Biochemist: The target is the divalent-cation tolerance protein CutA, from the Bacteroidota/Chlorobiota group: MEKNQDLQIVFVTTNHYENASMMARNIISEQLAACCSVVPNVTSFYNWEEKLIENNEYMMIIKTTAEKLNDLENRIQQLHEYEIPEIIAIPASSVSLSYLNWMNRVLPSNDNNL

The starting antibody Fv, numbered sequentially along each chain, is: VH: DVQLQESGPSLVKPSQTLSLTCSVTGDSVTRQKWSWIRKFPGNRLEYMGYVQSGRNNVYNPSLKSRISITRDTSKNQYYLDLNSVTTEDTATYYCANHMGYYWGQGTLVTVSA VL: DIVLTQSPATLSVTPGNSVSLSCRASQSVNMNVHWYQQKSHESPRLLIKYANTLSSGIPSRFSGSGSGTDFTLSINSVETEDFGMYFCQQLYSPLHTFGGGTKLEIK

Computed backbone of the complex, before any changes:
């Protein structure tokens, strides 16, 4: 396992599979993320305008790099139907070397695209 | 069940401000992005823009200096203001959510002297 | 602006026959295309979401296909209630745009 300062795991939730699938297709094709997994049957509990909301959702688990985070967030904000979508990033502390190499190959740095 | 209803004047004079209200039921005006769309005579649809919080609203560049979309969370309503109208702004105006799942009935606004 | 070009402008068909309507985008929009039906004096009715997903309550004779720049709405065995205007919409950019529409009319 390689110690990593660059790999980010981003969580996003949405109401419908087709919204998650649409966002995944766009962020992958636009090289904002290397991989996106969609987890069904997520029950979310939260307060909204002083009401407790219970909602069945889909969770996107997105793998990207720190360089891409701001553009990824902006793109998800544009594509997401909710005004305040859940978008949370955490750094991966370690990653296998082969996976990291694959990610760097599919998500070249902006400098590498010169 | 999300329902949208437009309200406002059906006749506006040139150079005035067109002001419309959309009443939202079945969802909060703060949970989604809410838009205005208009249909001109001749069946051309134009996406006018949408309101959001925490980020700038998105407006059609052809309307950018004249359009304002705002909302009132206490009334669960959002609004269209279109300044300095001309007869070319005669159209049926629809409120809708940003993704186009829900539409109001539409309201015809005629701009004439 | 992303321009959507719908063709044909008018399509005349005998009920019971099948038709295909075209929507072409000026740049790739991936699968971010909706299709709407609009009859006289009604609001648009969402038929197809994201190129190929049938909207709830829409008859299965409607289907959508395509990606990138070329999109097709298909109506299998057209019924008399299907006559009206059909619009495509791209949702790829923050500012959505619509096609010019195709009028489906009785032959």
């Amino acid at each position: 396992m390689e110690k990593n300062q660059d790999l980010q795991i981003v969580f996003v939730t949405t109401n419908h599979y087709e919204n998650a699938s649409m966002m995944a297709r766009n962020i992958i094709s636009e090289q904002l993320a290397a991989c996106c997994s969609v987890v069904p049957n997520v029950t979310s509990f939260y307060n909204w305008e002083e009401k407790l909301i219970e909602n069945n959702e889909y969770m996107m688990i997105i793998k990207t790099t720190a360089e891409k985070l701001n553009d990824l967030e902006n793109r998800i904000q544009q594509l997401h139907e909710y005004e305040i979508p859940e978008i949370i990033a955490i750094p991966a502390s370690s990653v296998s070397l082969s996976y990291l190499n694959w990610m760097n190959r599919v998500l070249p740095s902006n400098d590498n695209n010169l | 069940d999300v329902q949208l209803q437009e309200s406002g004047p059906s006749l506006v004079k040139p150079s005035q401000t067109l002001s419309l209200t959309c009443s939202v039921t079945g969802d909060s005006v703060t949970r989604q992005k809410w838009s205005w769309i208009r249909k001109f005579p001749g069946n051309r649809l134009e996406y006018m823009g949408y309101v959001q919080s925490g980020r700038n609203n998105v407006y059609n560049p052809s309307l950018k200096s004249r359009i304002s979309i705002t909302r009132d969370t206490s009334k669960n309503q959002y609004y269209l203001d279109l300044n300095s109208v001309t007869t070319e702004d005669t159209a049926t105006y629809y409120c809708a959510n940003h993704m186009g799942y829900y539409w109001g009935q539409g309201t015809l606004v005629t701009v004439s002297a | 602006d992303i321009v959507l070009t719908q063709s044909p402008a008018t399509l005349s068909v005998t009920p019971g026959n099948s038709v295909s309507l075209s929507c072409r985008a000026s740049q790739s929009v991936n699968m971010n295309v909706h299709w709407y039906q609009q009859k006289s004096h009604e609001s648009p009715r969402l038929l197809i979401k994201y190129a190929n997903t049938l909207s709830s309550g829409i008859p299965s004779r409607f289907s959508g296909s395509g990606s990138g720049t070329d999109f097709t709405l298909s109506i299998n065995s057209v019924e008399t209630e299907d006559f009206g205007m059909y619009f495509c919409q791209q949702l790829y950019s923050p500012l959505h745009t619509f096609g010019g529409g195709t009028k489906l009319e009785i032959k």

Structural biologist: All the structures and binding changes here are computed predictions, not laboratory measurements.

Biochemist: Would a mutant with heavy G54S and H98F beat the starting design?

Structural biologist: Most likely, yes, and it becomes the parent. In CDR-H2, G54 has no steady contact, whereas S54 hydrogen-bonds through its backbone to the target's E83. In CDR-H3, H98 only grazes target Q78, while F98 rests against target E81, plausibly offering a broader nonpolar face to that loop. Light N32 also gains contact with target M22. This mutant alone cannot divide the credit.

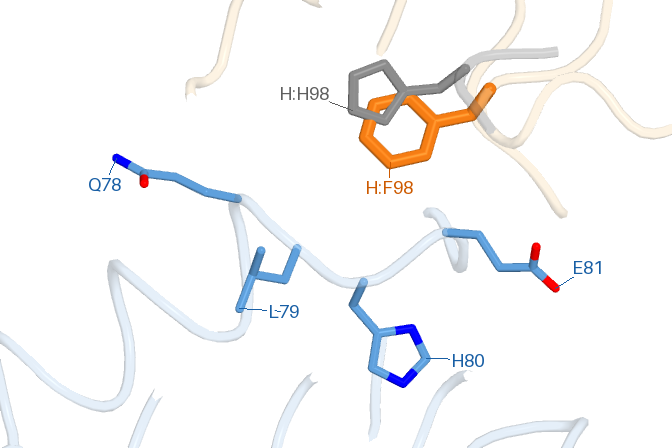
Heavy H98F by target Q78, L79, H80 and E81, with the old side chain gray, the new one orange and target residues blue. Dashes in these pictures mark polar contacts in a single prediction; the discussion ignores those that don't recur across predictions.

Biochemist: How does light Y92F affect the favourability of binding?

Structural biologist: It is predicted to be essentially unaffected, so the parent stays. This CDR-L3 tyrosine lies against target E30 and hydrogen-bonds to it. Phenylalanine loses both contacts but keeps the backbone bond to target R75, suggesting that the hydroxyl adds little.

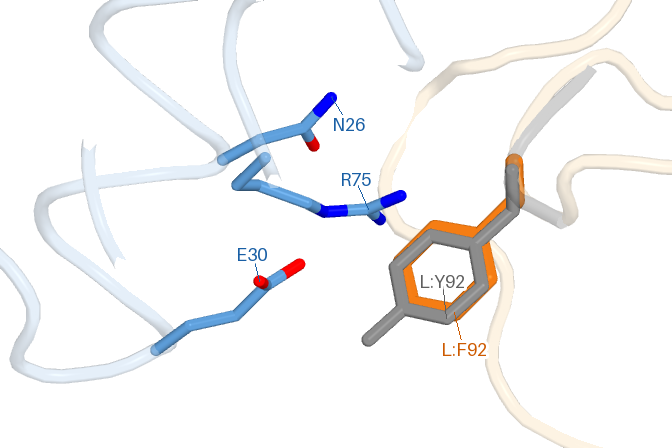
Light Y92F by target N26, E30 and R75.

Biochemist: Does the antibody bind better with light L91S and Y92R?

Structural biologist: No, it is predicted to do far worse. In the parent, L91 brushes target L79, and Y92 meets target E30 and R75. The mutant has no reliable docked arrangement, so its contacts are unknown. Serine might leave CDR-L3 poorly supported, or arginine might repel target R75, but both are guesses.

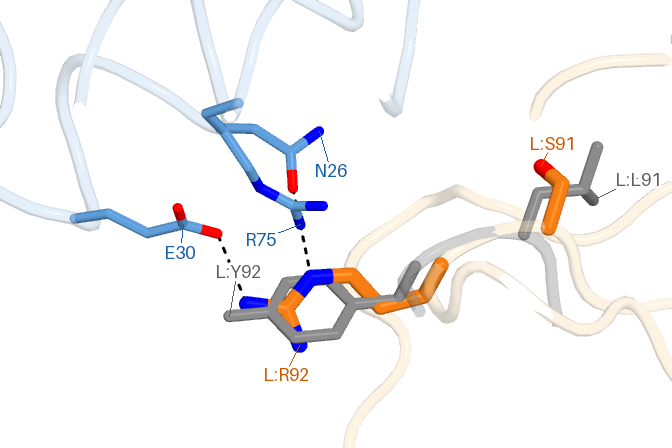
Light L91S and Y92R by target N26, E30 and R75.

Biochemist: Where should heavy S54G rank against the parent?

Structural biologist: Level in predicted binding, and we keep serine. Restoring glycine removes the backbone bond to target E83, and heavy Y101 loses its bond to target N19. Since F98 holds the improvement without S54, the earlier gain probably comes from H98F.

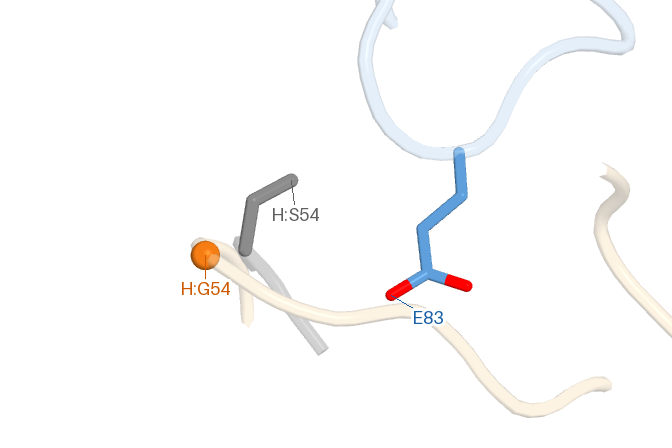
Heavy S54G by target E83.

Biochemist: Does heavy R31M raise, lower or preserve binding?

Structural biologist: The model says it preserves it, and the parent stands. In CDR-H1, methionine gives up arginine's hydrogen bond to target Y46, but still leans on target W48 and pairs backbone to backbone with target E83. A long side chain seems sufficient here, charged or not.

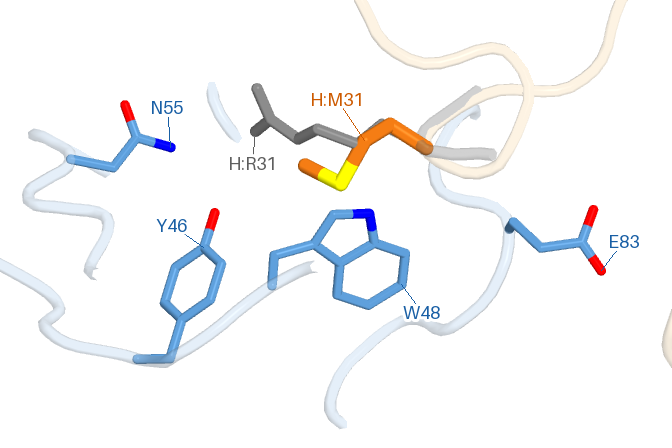
Heavy R31M by target Y46, W48, N55 and E83.

Biochemist: If light Y92T were built, would it outdo the parent?

Structural biologist: Probably not; they are predicted to be even, so tyrosine stays. Threonine keeps the backbone bond to target R75 but drops the contacts with target E30, and light P94 comes away from target Q78. Even the aromatic ring appears dispensable.

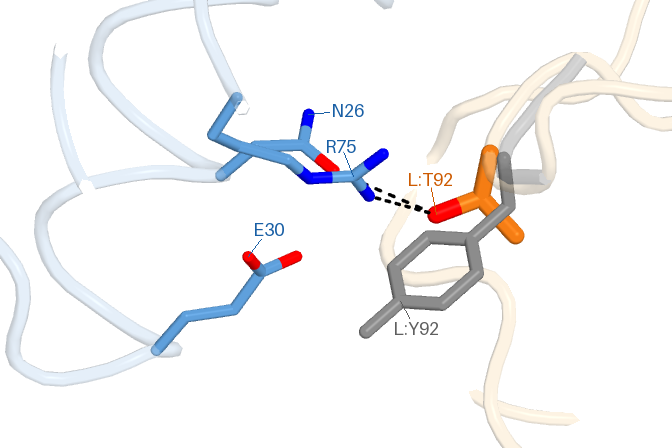
Light Y92T by target N26, E30 and R75.

Biochemist: What do heavy F98L and light L91A do to the favourability of binding?

Structural biologist: It falls steeply in the prediction. F98 sits against target E81, whereas leucine only skims H80 and E81. Light position 91 brushes target L79 as either residue, and a new contact between heavy Q32 and target Y82 does not compensate. Losing the flat ring is a plausible cause, but both mutants that shrink light L91 fare badly, so either mutation could be responsible.

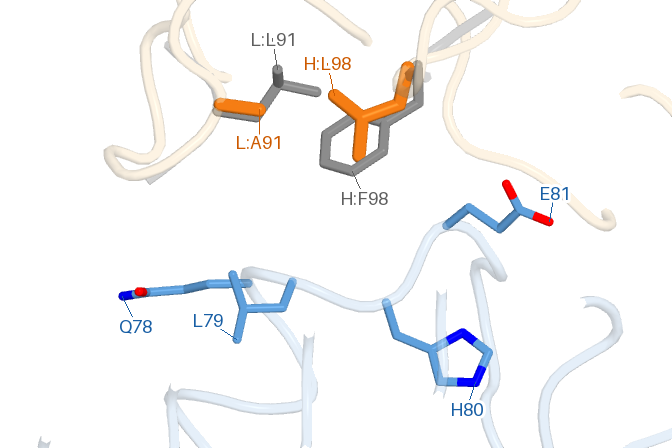
Heavy F98L and light L91A by target Q78, L79, H80 and E81.

Biochemist: Is binding better with heavy S53N?

Structural biologist: No, it is expected to be about the same, leaving the parent in place. This CDR-H2 serine bonds to target E83 through both backbone and side chain. Asparagine keeps the backbone bond and replaces the other with packing, apparently an even trade.

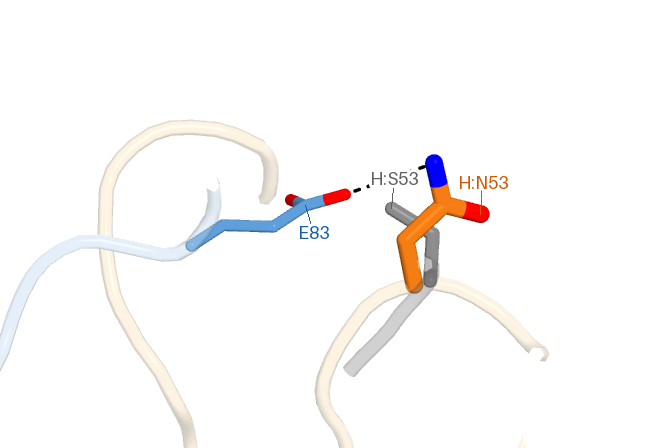
Heavy S53N by target E83.

Biochemist: How does heavy R55H with light Y50G rank?

Structural biologist: Level with the parent in the model, so neither is kept. Heavy R55 bonds to target N74 and lies along Q77. Light Y50, in CDR-L2, covers target E18 and M22 and bonds to N19. Neither replacement makes a steady contact, and heavy M99 and Y101 lose their contacts with target E81 and N19, respectively. However, heavy K33 now meets target Y82, heavy Q52 bonds to the target's E83 backbone, and heavy F98 reaches target L79. Those gains may offset the losses.

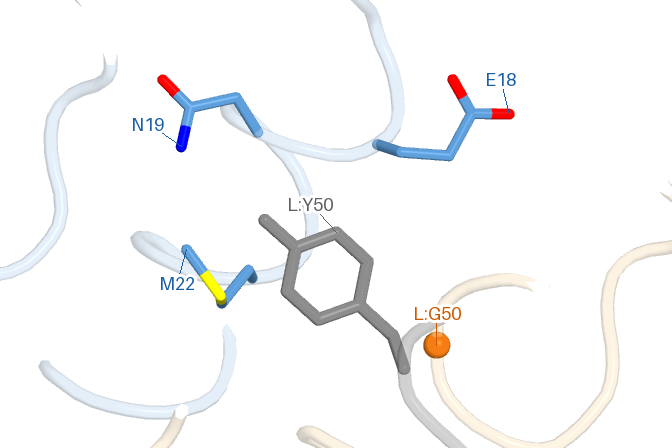
Light Y50G by target E18, N19 and M22.

Biochemist: Does heavy K33W strengthen, weaken or maintain binding?

Structural biologist: It sharply weakens predicted binding. This CDR-H1 lysine hydrogen-bonds to the backbone of target Q77 and H80, while its own backbone pairs with target E81. Tryptophan loses all of that and rests on target E83, and heavy F98 loses its hold on E81. Lysine's flexible, positively charged tip suits backbone carbonyls at the end of a helix, and a bulky ring probably cannot stand in for it.

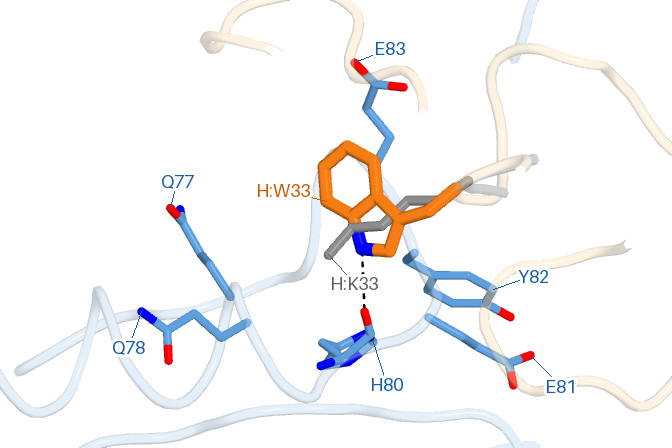
Heavy K33W by target Q77, Q78, H80, E81, Y82 and E83.

Biochemist: Would heavy F98L with light Y92I beat the parent?

Structural biologist: Probably not; it is predicted to fall far short. Leucine again gives up the packing on target E81, making only glancing contact with that loop. Isoleucine behaves like threonine at light 92: the bond to target R75 survives, while the contacts with target E30 and between light P94 and target Q78 go. Threonine is tolerated, so suspicion falls on F98L, though it is not tested alone.

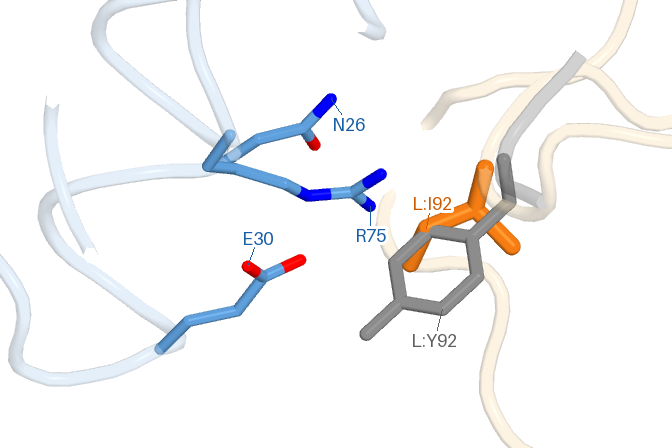
Light Y92I by target N26, E30 and R75.

Biochemist: How is the favourability of binding affected by heavy S28E and S53L?

Structural biologist: It is computed to be much the same, and the parent stays. In CDR-H1, S28 just brushes target W48 and E49; glutamate settles against E49, though their like charges offer no attraction. Leucine at heavy 53 swaps the side-chain bond to target E83 for packing and keeps the backbone bond. Light N32 loses contact with target M22.

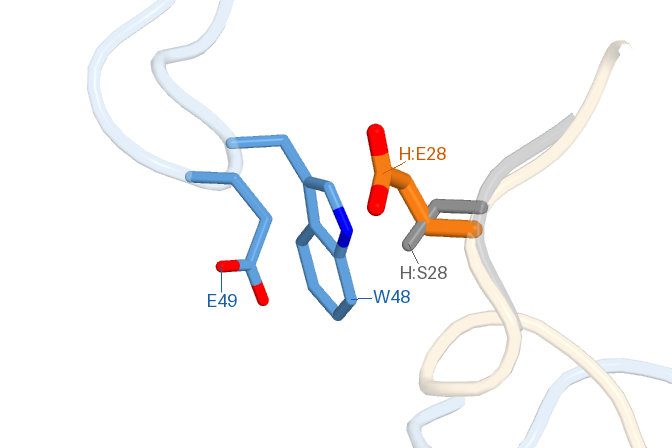
Heavy S28E by target W48 and E49.

Biochemist: Does the antibody bind better with heavy R31T and K33S?

Structural biologist: No, far worse by prediction. Threonine retains the backbone pairing with target E83 but loses Y46 and W48. Serine loses lysine's bonds to target Q77, H80 and E81, presumably being too short to anchor there. Heavy F98, heavy Y101 and light M31 also lose contacts with target E81, N19 and R25, respectively. Given K33W, I suspect the missing lysine, but losing W48 may contribute.

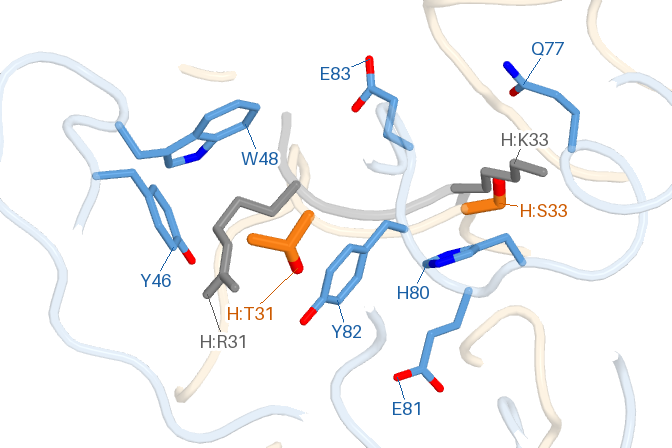
Heavy R31T and K33S by target Y46, W48, Q77, H80, E81, Y82 and E83.

Biochemist: Where does light N32D rank?

Structural biologist: Above the parent in predicted binding, so it becomes the new parent. In CDR-L1, asparagine touches target M22 and hydrogen-bonds to target N26; aspartate keeps only the hydrogen bond. The contacts don't explain the gain. A charged acceptor might strengthen that bond, or suit a helix that also carries target R25, but no new salt bridge appears.

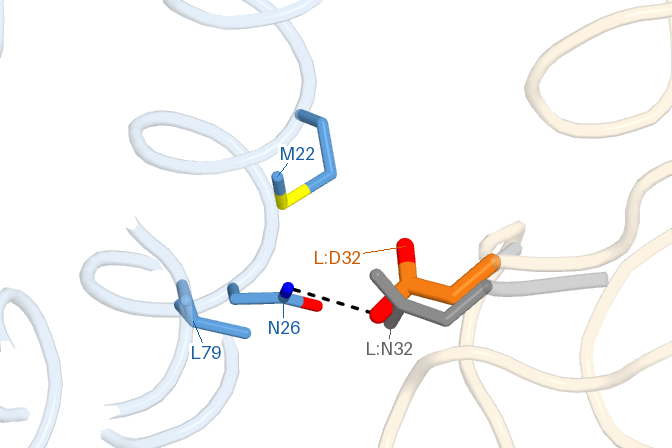
Light N32D by target M22, N26 and L79.

Biochemist: Do heavy M99K and light L95T raise, lower or preserve binding?

Structural biologist: They are predicted to preserve it, and neither is carried forward. In CDR-H3, lysine lies against target E81 as methionine does, adding a bond to the target's L79 backbone. Light 95 has no steady contact either way. Light Y50 gains packing on target N19, while heavy Y101 leaves target H16. The extra bond may only repay the cost of taking a charge out of water.

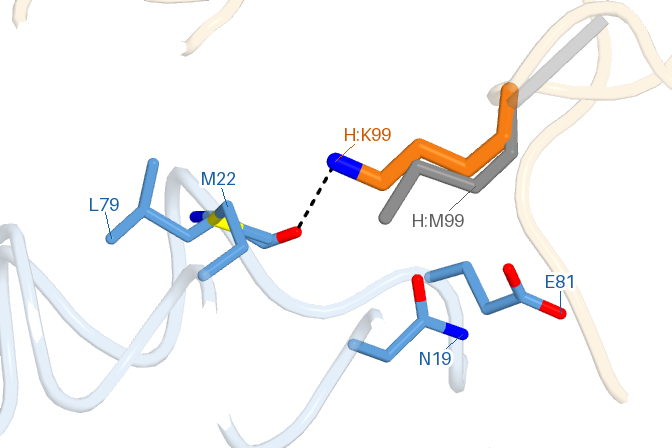
Heavy M99K by target N19, M22, L79 and E81.

Biochemist: Would heavy F98H improve on this parent?

Structural biologist: Probably not; its predicted binding is worse. Phenylalanine now lies against target H80 and E81, whereas histidine only grazes Q78, and heavy K33 loses its backbone pairing with target E81. This single mutation supports the case for F98: the larger, less polar ring seems to help seat the target loop against CDR-H1.

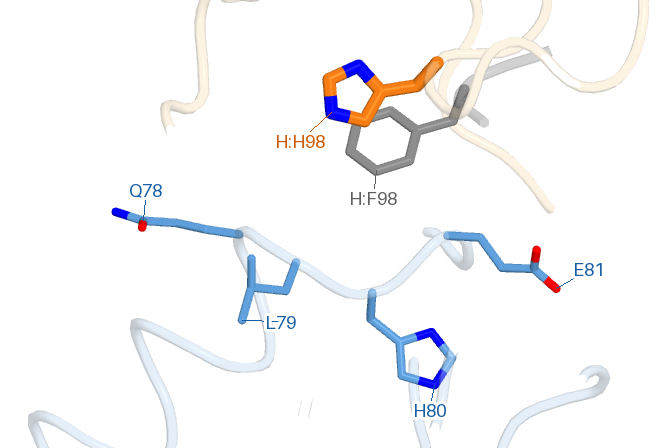
Heavy F98H by target Q78, L79, H80 and E81.

Biochemist: What happens to the favourability of binding with heavy S53A?

Structural biologist: It is predicted to hold steady, so serine remains. In this parent, serine bonds to target E83 only through its backbone. Alanine keeps that bond and adds some packing. As with asparagine and leucine, the backbone seems to do the work.

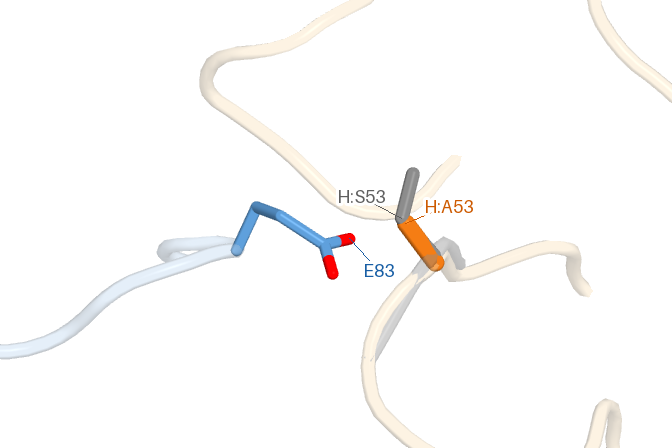
Heavy S53A by target E83.

Biochemist: Is binding better with heavy T30V?

Structural biologist: No, about the same in the model, so the parent is unchanged. This CDR-H1 threonine hydrogen-bonds to target W48 and E49, and the similarly shaped valine nestles against them instead. Heavy R31 gains packing on target Y46 and Y82, and heavy K33 on target E83, while heavy S54 loses its bond to E83. Nonpolar contact apparently makes up for the lost bonds.

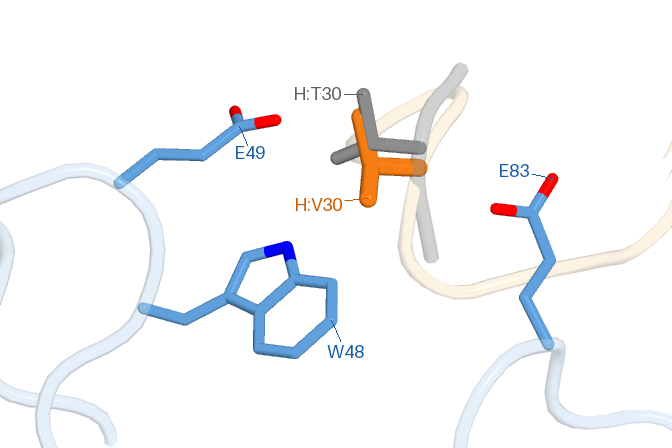
Heavy T30V by target W48, E49 and E83.

Biochemist: Which design is best overall?

Structural biologist: The one with heavy G54S, heavy H98F and light N32D, confidently modelled and predicted to bind far better than the start: VH: DVQLQESGPSLVKPSQTLSLTCSVTGDSVTRQKWSWIRKFPGNRLEYMGYVQSSRNNVYNPSLKSRISITRDTSKNQYYLDLNSVTTEDTATYYCANFMGYYWGQGTLVTVSA VL: DIVLTQSPATLSVTPGNSVSLSCRASQSVNMDVHWYQQKSHESPRLLIKYANTLSSGIPSRFSGSGSGTDFTLSINSVETEDFGMYFCQQLYSPLHTFGGGTKLEIK

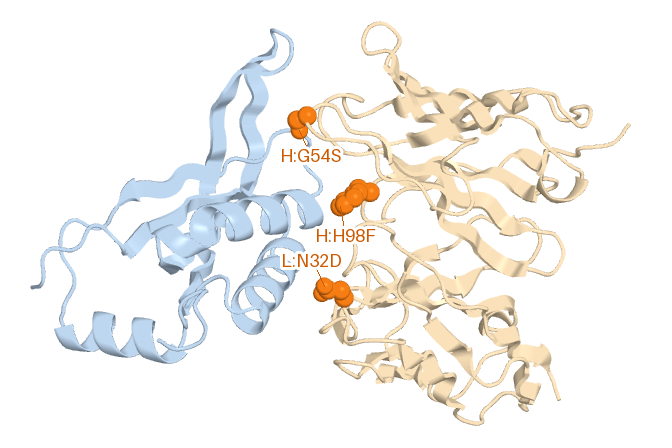
The whole final complex, with the target pale blue, the antibody pale orange and side chains that differ from the start as orange spheres.

Biochemist: What does this target want from a binder?

Structural biologist: The predictions favor a firm grip on the target's Q77 to E83 stretch. That means lysine at heavy 33 to bond to its backbone and phenylalanine at heavy 98 against H80 and E81. Heavy 31, 53 and 54 add backbone bonds to target E83, and heavy framework R71 forms a salt bridge with it. On the target's E18 to E30 helix, they favor aspartate at light 32, facing N26. Light framework K49 pairs with target E18, though neither salt bridge is tested.

There appears to be latitude at heavy 28, 30, 53, 54 and 99, at heavy 31 if the side chain stays long, and at light 92 for phenylalanine or threonine. The predictions argue against tryptophan at heavy 33 and histidine at heavy 98. Less certainly, because they appear only in double mutants, avoid serine at heavy 33, threonine at heavy 31, leucine at heavy 98, small residues at light 91 and arginine at light 92.